# Fitting a minibinder to YhcF

How does a small helical protein grip a surface where greasy side chains lie right beside charged ones? Covering the first sheds water favorably, while covering the second can be costly unless they find new partners. That is the problem posed by YhcF, a GntR-family DNA-binding transcriptional regulator from Gracilibacillus halotolerans.

The target sequence, possibly one domain of the protein: MSNSLRDDIPLFQQIAEMIETSIAEDNLTADEKVPSTNELAKYYQINPATAAKGINLLVDQGIIYKKRGVGMFVTKEAKDIILSKKKENFFKDFVKPMLEEAERIDFNKKTIIHWIEEESE

The starting binder, 88 residues long: MSEEEIERELEERIRGLIYLVNKIESIGEEERRTGDEDVRELLERYKKLAEREAAEQLAFVEEHDGDSDPGAYARWRARMVLHELSRQ

Here is the predicted structure of the unmutated complex.
């Protein structure tokens, strides 16, 4: 069985994340065709059901749409949806862990604020 | 060229592009694995040649492929692999 993908994240989630990242970075753009589940399964050597699960997450989120008999395509709203989701999760994913670590080691929050201001110059 | 000849040429280029993408990734993995600086430099030169060829094949595929399933995969993977090159 292929281990070309990471072991610490479910395979279907990794497929979805690669496509999301590609859209955020403009490697896939609105109304462009997304690789089919069969192509994804073929080249990543994974179960087609696993590839389909990853794609269906993106369909459910409005990032990809299906044209019956033709394939799957990036929605016009995809990039905005992805970026909005990242912004909504920014505190939970980055700020909260940073603040928890700072508290754990008794780090001065004013120093952190100073660094942020210096980097933003 | 006939439409059939163009379609066959495109199919060959798509297949070659996928091969080059896989080759570039394989070379990158070996670069990270090796502790020998001379080997790493040789691999980097080989990778750059493969990247240049992949960029040429990608340009052909982007110009001539409508929306075939293999073409969609090839373009996607090639754009991701070559993304670092475009930022240099």
């Amino acid at each position: 069985m292929s281990n070309s993908l990471r072991d610490d994240i479910p395979l279907f989630q990794q497929i979805a994340e690669m496509i999301e990242t590609s859209i955020a970075e403009d490697n896939l753009t609105a109304d462009e065709k997304v690789p089919s589940t069969n192509e994804l399964a073929k080249y990543y050597q994974i179960n087609p059901a696993t590839a389909a699960k990853g794609i269906n997450l993106l369909v459910d989120q409005g990032i990809i749409y299906k044209k019956r008999g033709v394939g799957m395509f990036v929605t016009k709203e995809a990039k905005d949806i992805i970026l909005s989701k990242k912004k909504e999760n920014f505190f939970k994913d980055f700020v909260k862990p940073m603040l928890e670590e700072a508290e754990r080691i008794d780090f001065n929050k004013k120093t952190i604020i100073h660094w942020i201001e210096e980097e933003s110059e | 060229m006939s439409e059939e000849e163009i379609e066959r040429e495109l199919e060959e280029r798509i297949r070659g592009l996928i091969y080059l993408v896989n080759k570039i990734e394989s070379i990158g993995e070996e670069e990270r694995r090796t502790g020998d600086e001379d080997v790493r430099e040789l691999l980097e030169r080989y990778k750059k040649l493969a990247e240049r060829e992949a960029a040429e094949q990608l340009a052909f595929v982007e110009e001539h492929d409508g929306d075939s399933d293999p073409g969609a995969y090839a373009r996607w993977r090639a754009r991701m692999v070559l993304h670092e090159l475009s930022r240099q």

Every structure and outcome here is a prediction, and none comes from measured binding.

In the starting model, the binder's third helix supplies most of the contacts. Each trial makes replacements in the binder and is compared with the baseline, the best design so far.

## Trial 1

Q: What does p.Tyr73Asn/p.His83Ile do in the third helix?

A: It ranks worse. Binder Tyr73 rests against target Pro35 and Tyr43, while His83 only grazes the target. The variant cannot be placed reliably. Losing the ring is a plausible cause, but the two replacements are not separated.

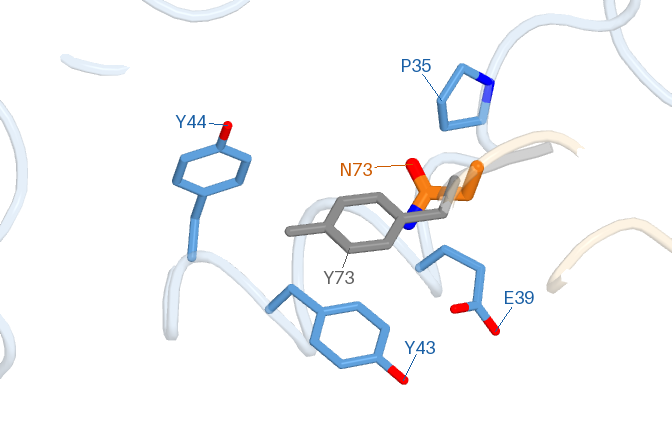
p.Tyr73Asn, laid onto the earlier pose near target Pro35, Glu39, Tyr43 and Tyr44, with the old side chain gray, the new one orange and target residues blue. In every panel, a dashed line is a polar contact in that particular model; the discussion ignores those that don't recur across predictions.

## Trial 2

Q: What follows from reversing a charge on that helix with p.Arg79Asp?

A: The result is a poorer predicted binder, with an uncertain pose. Binder Arg79 forms a salt bridge with target Glu32 and hydrogen-bonds to the backbone of target Asn27. Aspartate is shorter and would probably repel Glu32.

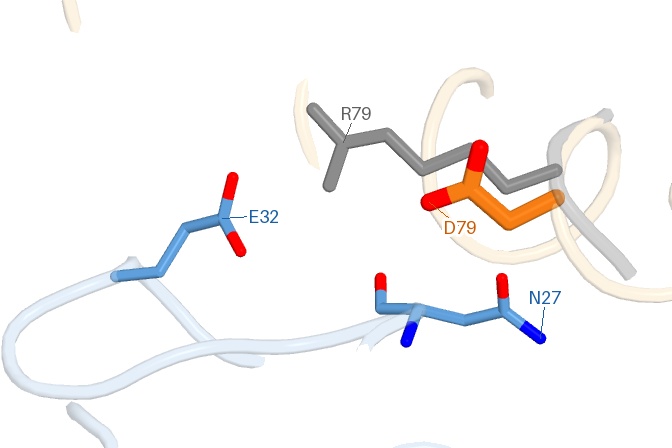
p.Arg79Asp, laid onto the earlier pose near target Asn27 and Glu32.

## Trial 3

Q: How does p.Tyr73Arg fare on its own?

A: It comes out behind in the prediction. No dependable pose emerges, which suggests that a flexible, charged chain is a poor substitute for a ring against target Pro35 and Tyr43.

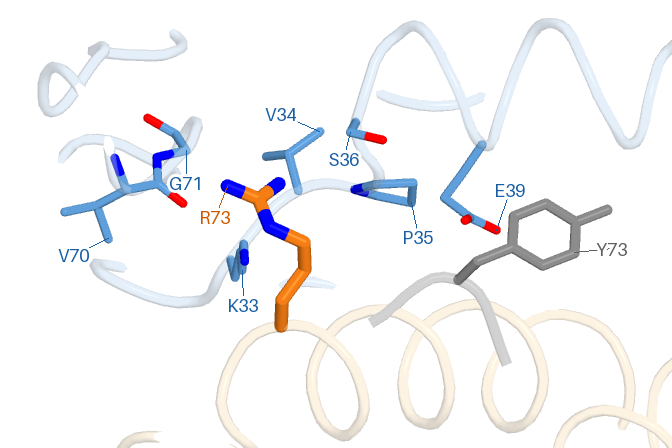
p.Tyr73Arg, laid onto the earlier pose near target Lys33, Val34, Pro35, Ser36 and Glu39.

## Trial 4

Q: And p.Tyr73Phe, which removes just a hydroxyl?

A: This ranks better and becomes the baseline. The ring keeps target Tyr43 and trades Pro35 for Glu39. Binder Asn22 and Arg77 gain hydrogen bonds to target Tyr43, and binder Trp76 reaches target Ile19, although binder Ile18 loses Tyr43. Perhaps the ring settles more easily with no hydroxyl to accommodate.

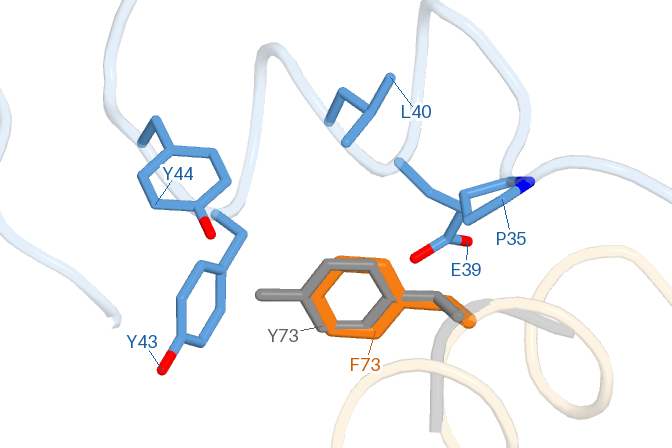
p.Tyr73Phe with target Pro35, Glu39, Leu40, Tyr43 and Tyr44.

## Trial 5

Q: What happens with two serines, p.Phe73Ser/p.Arg77Ser?

A: The design ranks far worse. Binder Phe73 and Arg77 both lean on target Tyr43, and the variant has no trustworthy pose. Serines are probably too short to cover that ring, though the blame cannot be divided.

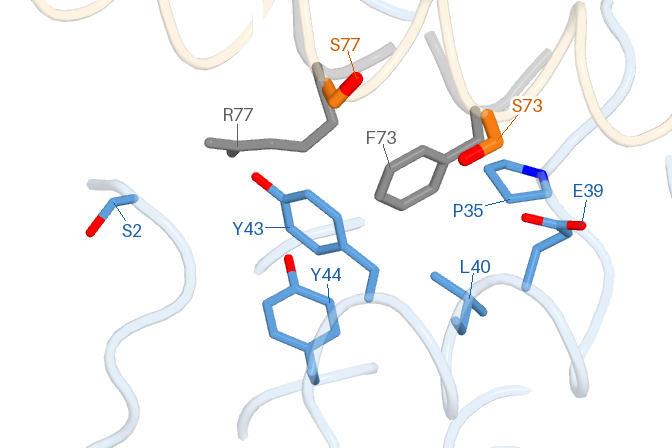
p.Phe73Ser/p.Arg77Ser with target Ser2, Pro35, Glu39, Leu40, Tyr43 and Tyr44.

## Trial 6

Q: What does a smaller aromatic do in the third helix, as in p.Trp76Phe?

A: It makes a poorer predicted binder. Trp76 nestles among target Ile19, Leu28, Pro35, Leu40 and Tyr44 and hydrogen-bonds to Ser22. Phenylalanine picks up Met18 but loses Leu40, Tyr44 and the hydrogen bond. The pocket seems to suit the indole's breadth and its NH donor.

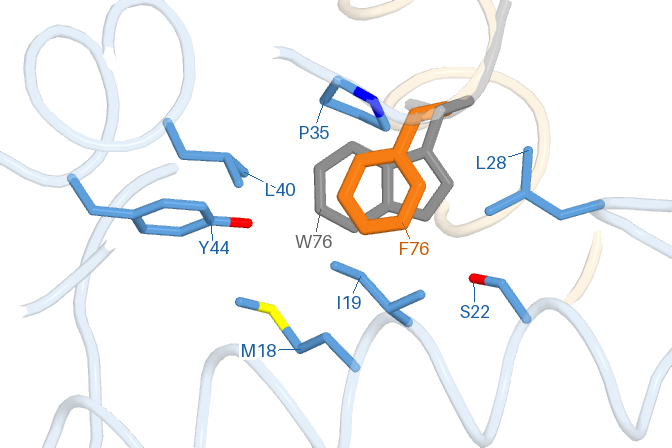
p.Trp76Phe with target Met18, Ile19, Ser22, Leu28, Pro35, Leu40 and Tyr44.

## Trial 7

Q: Where does p.Ser68Ala/p.Phe73Met land?

A: Far behind in the prediction, and without a reliable pose. Binder Ser68, in a loop, only brushes target Lys33. Methionine is hydrophobic but lacks the flat face that Phe73 offers target Tyr43, a likely explanation that this pairing cannot prove.

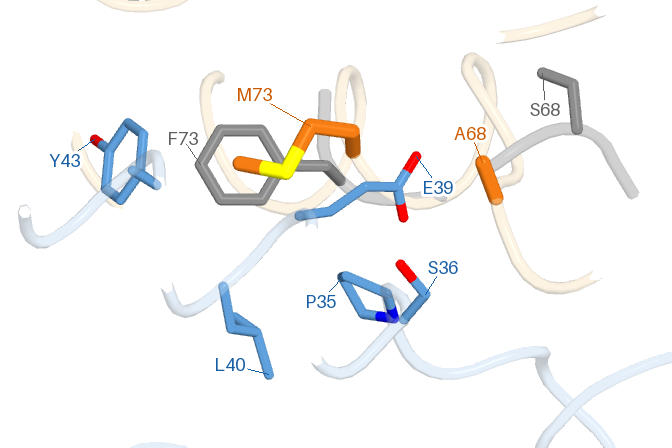
p.Ser68Ala/p.Phe73Met with target Pro35, Ser36, Glu39, Leu40 and Tyr43.

## Trial 8

Q: How about p.Phe73Glu/p.Met80Thr, both in the third helix?

A: This ranks far worse, and its placement is uncertain. Binder Met80 has only slight contact with target Ser22 and Asn27. Suspicion therefore falls on position 73, where an acid would replace the ring beside target Glu39, but that replacement is not tested alone.

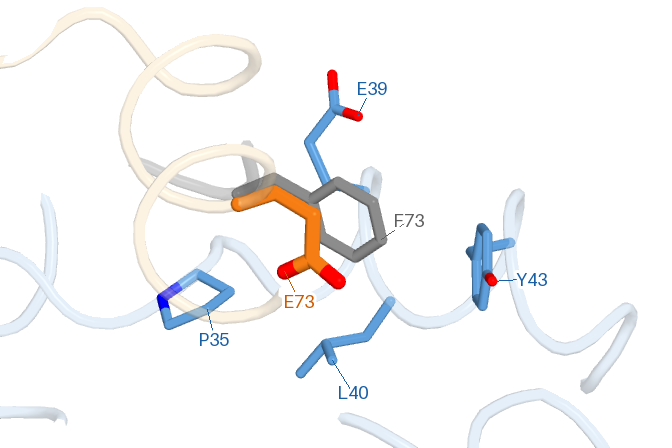
p.Phe73Glu, laid onto the earlier pose near target Pro35, Glu39, Leu40 and Tyr43.

## Trial 9

Q: What comes of shortening an acid near the binder's C-terminus with p.Glu84Asp?

A: The variant comes out behind in the prediction. Neither acid holds a lasting contact with the target, and binder Met80 even gains one with target Asn27. The contacts do not explain the result.

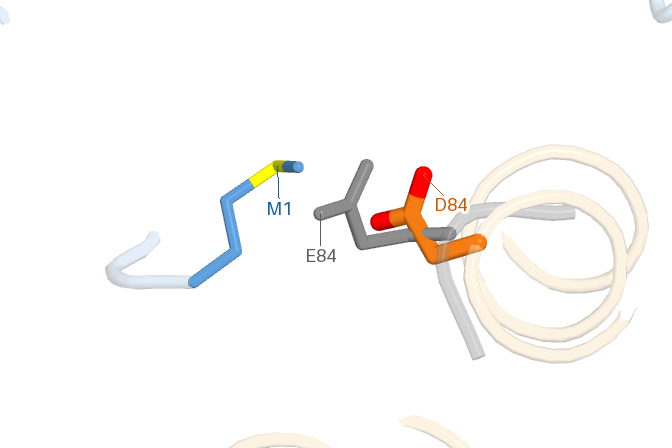
p.Glu84Asp with target Met1.

## Trial 10

Q: What does p.Ala72Val do early in the third helix?

A: It gives a better predicted binder, our new baseline. Alanine reaches only target Lys33, whereas valine also meets Val34 and Pro35. The added nonpolar contact with this loop apparently outweighs losing the hydrogen bond from binder Arg77 to target Tyr43.

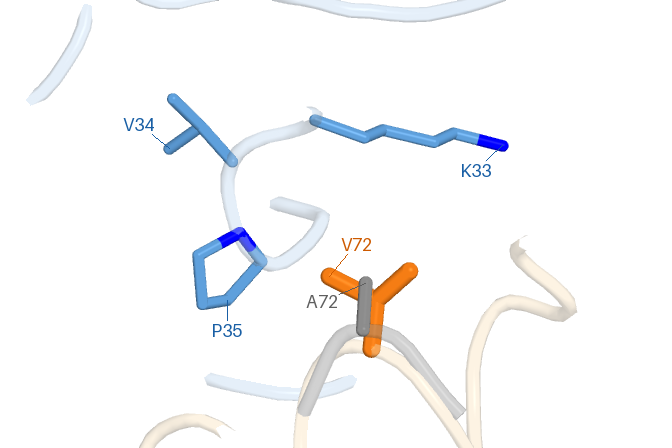
p.Ala72Val with target Lys33, Val34 and Pro35.

## Trial 11

Q: Turning to the first helix, how does p.Ser26Leu compare?

A: It ranks about the same, so the baseline stays. Serine skims target Ser2, and leucine finds no lasting partner for its nonpolar surface.

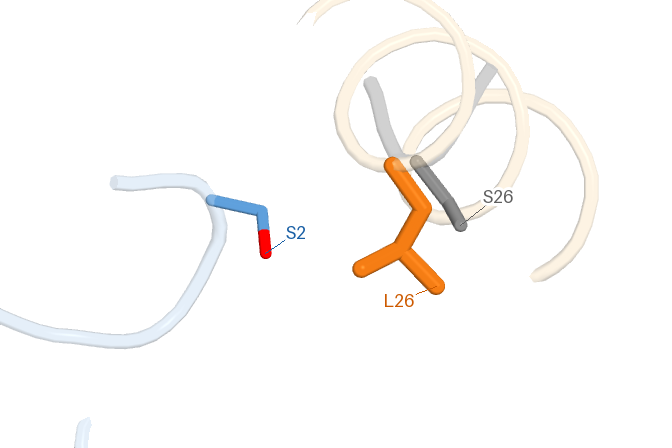
p.Ser26Leu with target Ser2.

## Trial 12

Q: What is the effect of an amide side chain, p.Val72Gln?

A: The design falls far behind in the prediction. Glutamine keeps valine's contacts and adds a hydrogen bond to the backbone of target Lys33, but binder Trp76 loses target Tyr44. The longer, polar chain may be costly to bury and may disturb its neighbor. An extra hydrogen bond is no guarantee.

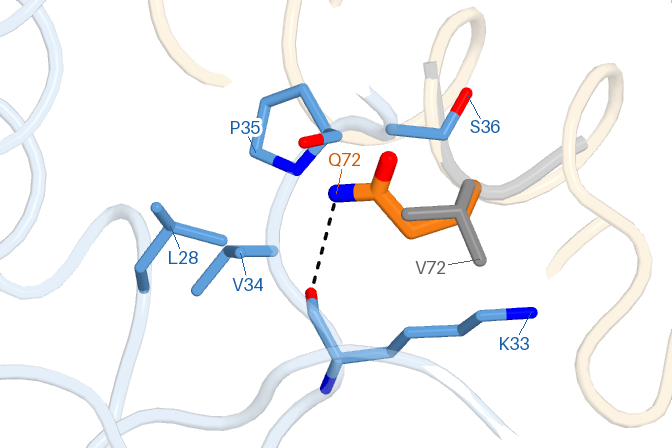
p.Val72Gln with target Leu28, Lys33, Val34, Pro35 and Ser36.

## Trial 13

Q: What does p.Glu29Trp bring to the first helix?

A: The ranking hardly moves, and the baseline holds. Glutamate lies just within reach of target Ser2, while tryptophan, for all its size, makes no persistent contact.

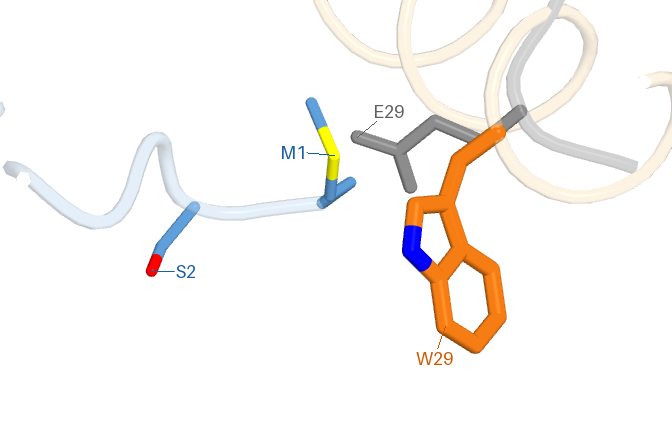
p.Glu29Trp with target Met1 and Ser2.

## Trial 14

Q: And p.Asn22Ser, on the same helix?

A: It draws level in the prediction and is not kept. Binder Asn22 gives up its hydrogen bond to target Tyr43, while binder Ile18 regains contact with that ring. Either the changes offset each other or the bond contributes little.

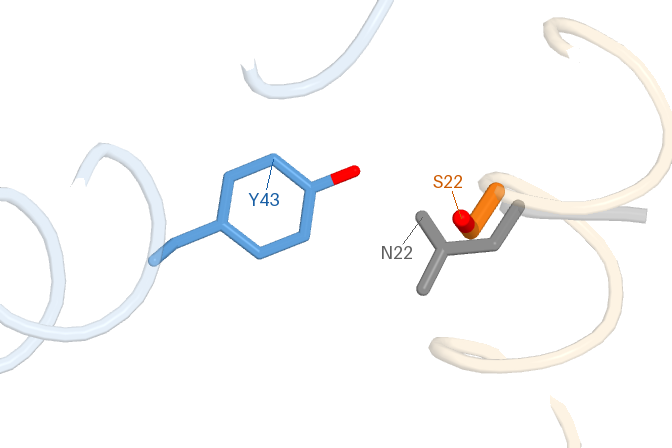
p.Asn22Ser with target Tyr43.

## Trial 15

Q: How does p.Asp67Tyr fare in the loop before the third helix?

A: It ranks worse. Both residues touch target Lys33 and make a backbone hydrogen bond to it, so the contacts offer no explanation. Losing a negative charge near that lysine is one possibility.

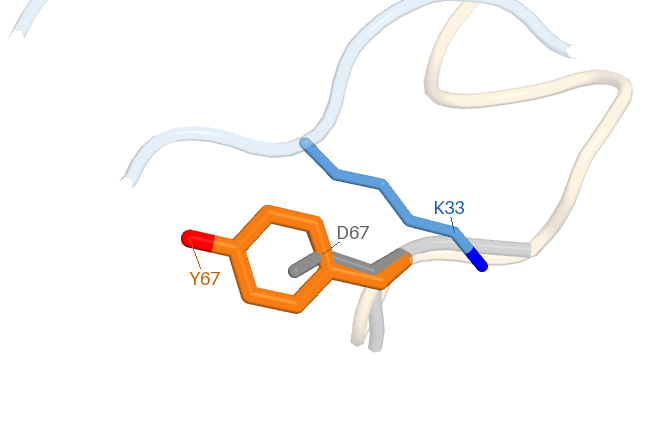
p.Asp67Tyr with target Lys33.

## Trial 16

Q: What happens when the first and third helices change together, in p.Glu7Lys/p.Arg77Tyr?

A: The pair comes out ahead in the prediction and becomes the baseline. Arg77 lies against target Tyr43, whereas the new tyrosine hydrogen-bonds to target Asn3. Position 7 has no stable target contact before or after.

Elsewhere, binder Glu11 gains a salt bridge to target Lys42 and binder Ile14 meets target Tyr43, although binder Arg15 comes close to the like charge of Lys42. Binder Asn22 loses its hydrogen bond to Tyr43, and binder Asp67 and Asp69 lose, respectively, their packing and salt bridge with target Lys33. The interface seems to shift, and neither replacement can be credited alone.

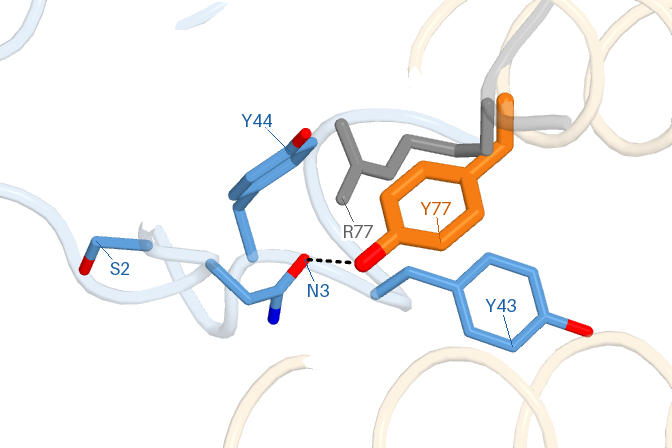
p.Arg77Tyr with target Ser2, Asn3, Tyr43 and Tyr44.

## Trial 17

Q: Where does p.Val72Ile/p.Glu84Gln stand?

A: About even in the ranking, leaving the baseline in place. Isoleucine keeps target Lys33 and Pro35 but not Val34, and binder Asp67 loses its backbone hydrogen bond. Position 84, by now against target Met1, stays there as glutamine. Both replacements appear tolerable, at least together.

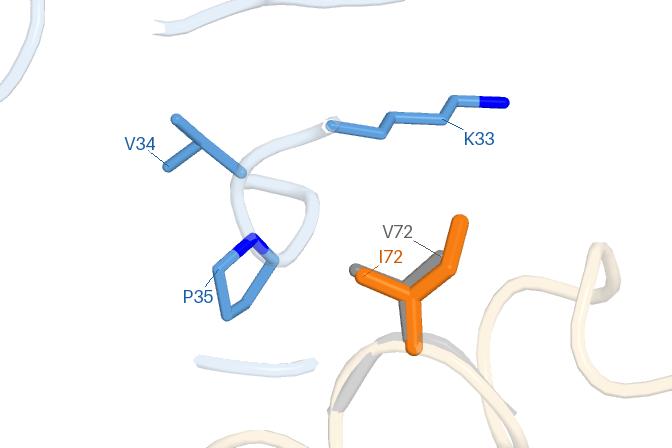
p.Val72Ile with target Lys33, Val34 and Pro35.

## Trial 18

Q: What does p.Pro70Met do near the start of the third helix?

A: It leaves predicted binding essentially unchanged and is not kept. Proline grazes target Glu39, and methionine adds only glancing contact with Lys42 and Tyr43. At target Lys33, binder Asp69 recovers its salt bridge while binder Asp67 loses its backbone hydrogen bond, possibly an even trade.

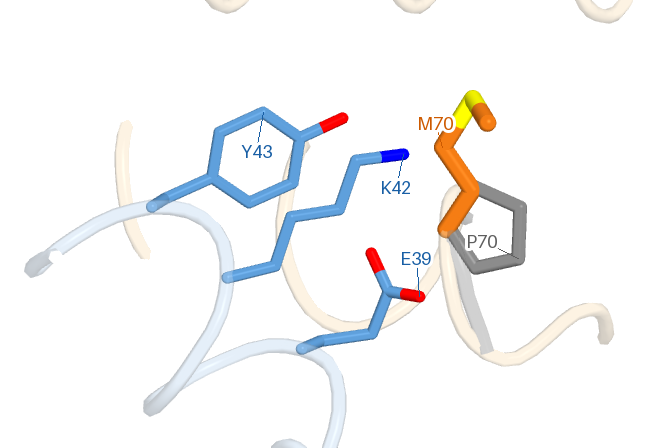
p.Pro70Met with target Glu39, Lys42 and Tyr43.

## What this target wants

The best design comes from trial 16 and carries p.Glu7Lys/p.Ala72Val/p.Tyr73Phe/p.Arg77Tyr. It ranks far better than the start, and its interface is predicted with confidence.

Its sequence: MSEEEIKRELEERIRGLIYLVNKIESIGEEERRTGDEDVRELLERYKKLAEREAAEQLAFVEEHDGDSDPGVFARWYARMVLHELSRQ

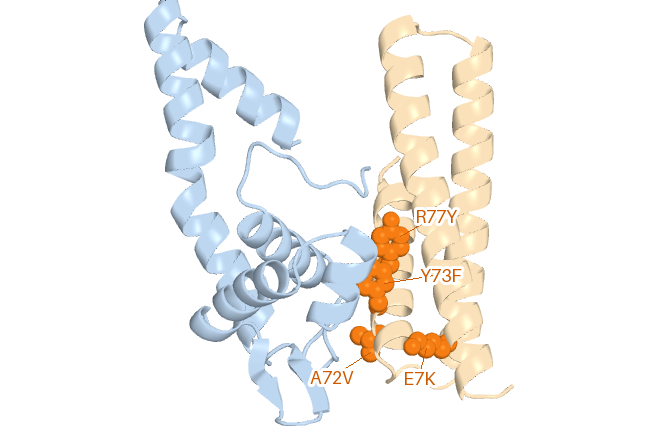
The whole final complex, with the target pale blue, the binder pale orange and side chains that differ from the start as orange spheres.

The predictions favor a nonpolar center on the binder's third helix. Position 72 suits a compact, branched side chain such as valine against the target's Lys33 to Pro35 loop. Position 73 suits phenylalanine, which finishes against target Glu39, Leu40, Tyr43 and Tyr44. Position 76 suits tryptophan, filling the hydrophobic pocket while hydrogen-bonding to target Ser22.

Around that center, they favor binder Arg79 facing target Asn27 and Glu32, aspartate over tyrosine at binder position 67, and binder Tyr77 in company with Lys7. The first helix helps cover target Tyr43, though larger side chains at its positions 26 and 29 bring no predicted gain.

They argue against glutamine at binder position 72, a smaller ring at 76, and aspartate at 79 or 84. Above all, keep a ring at 73: every variant without one, alone or paired with another replacement, is a poorer predicted binder.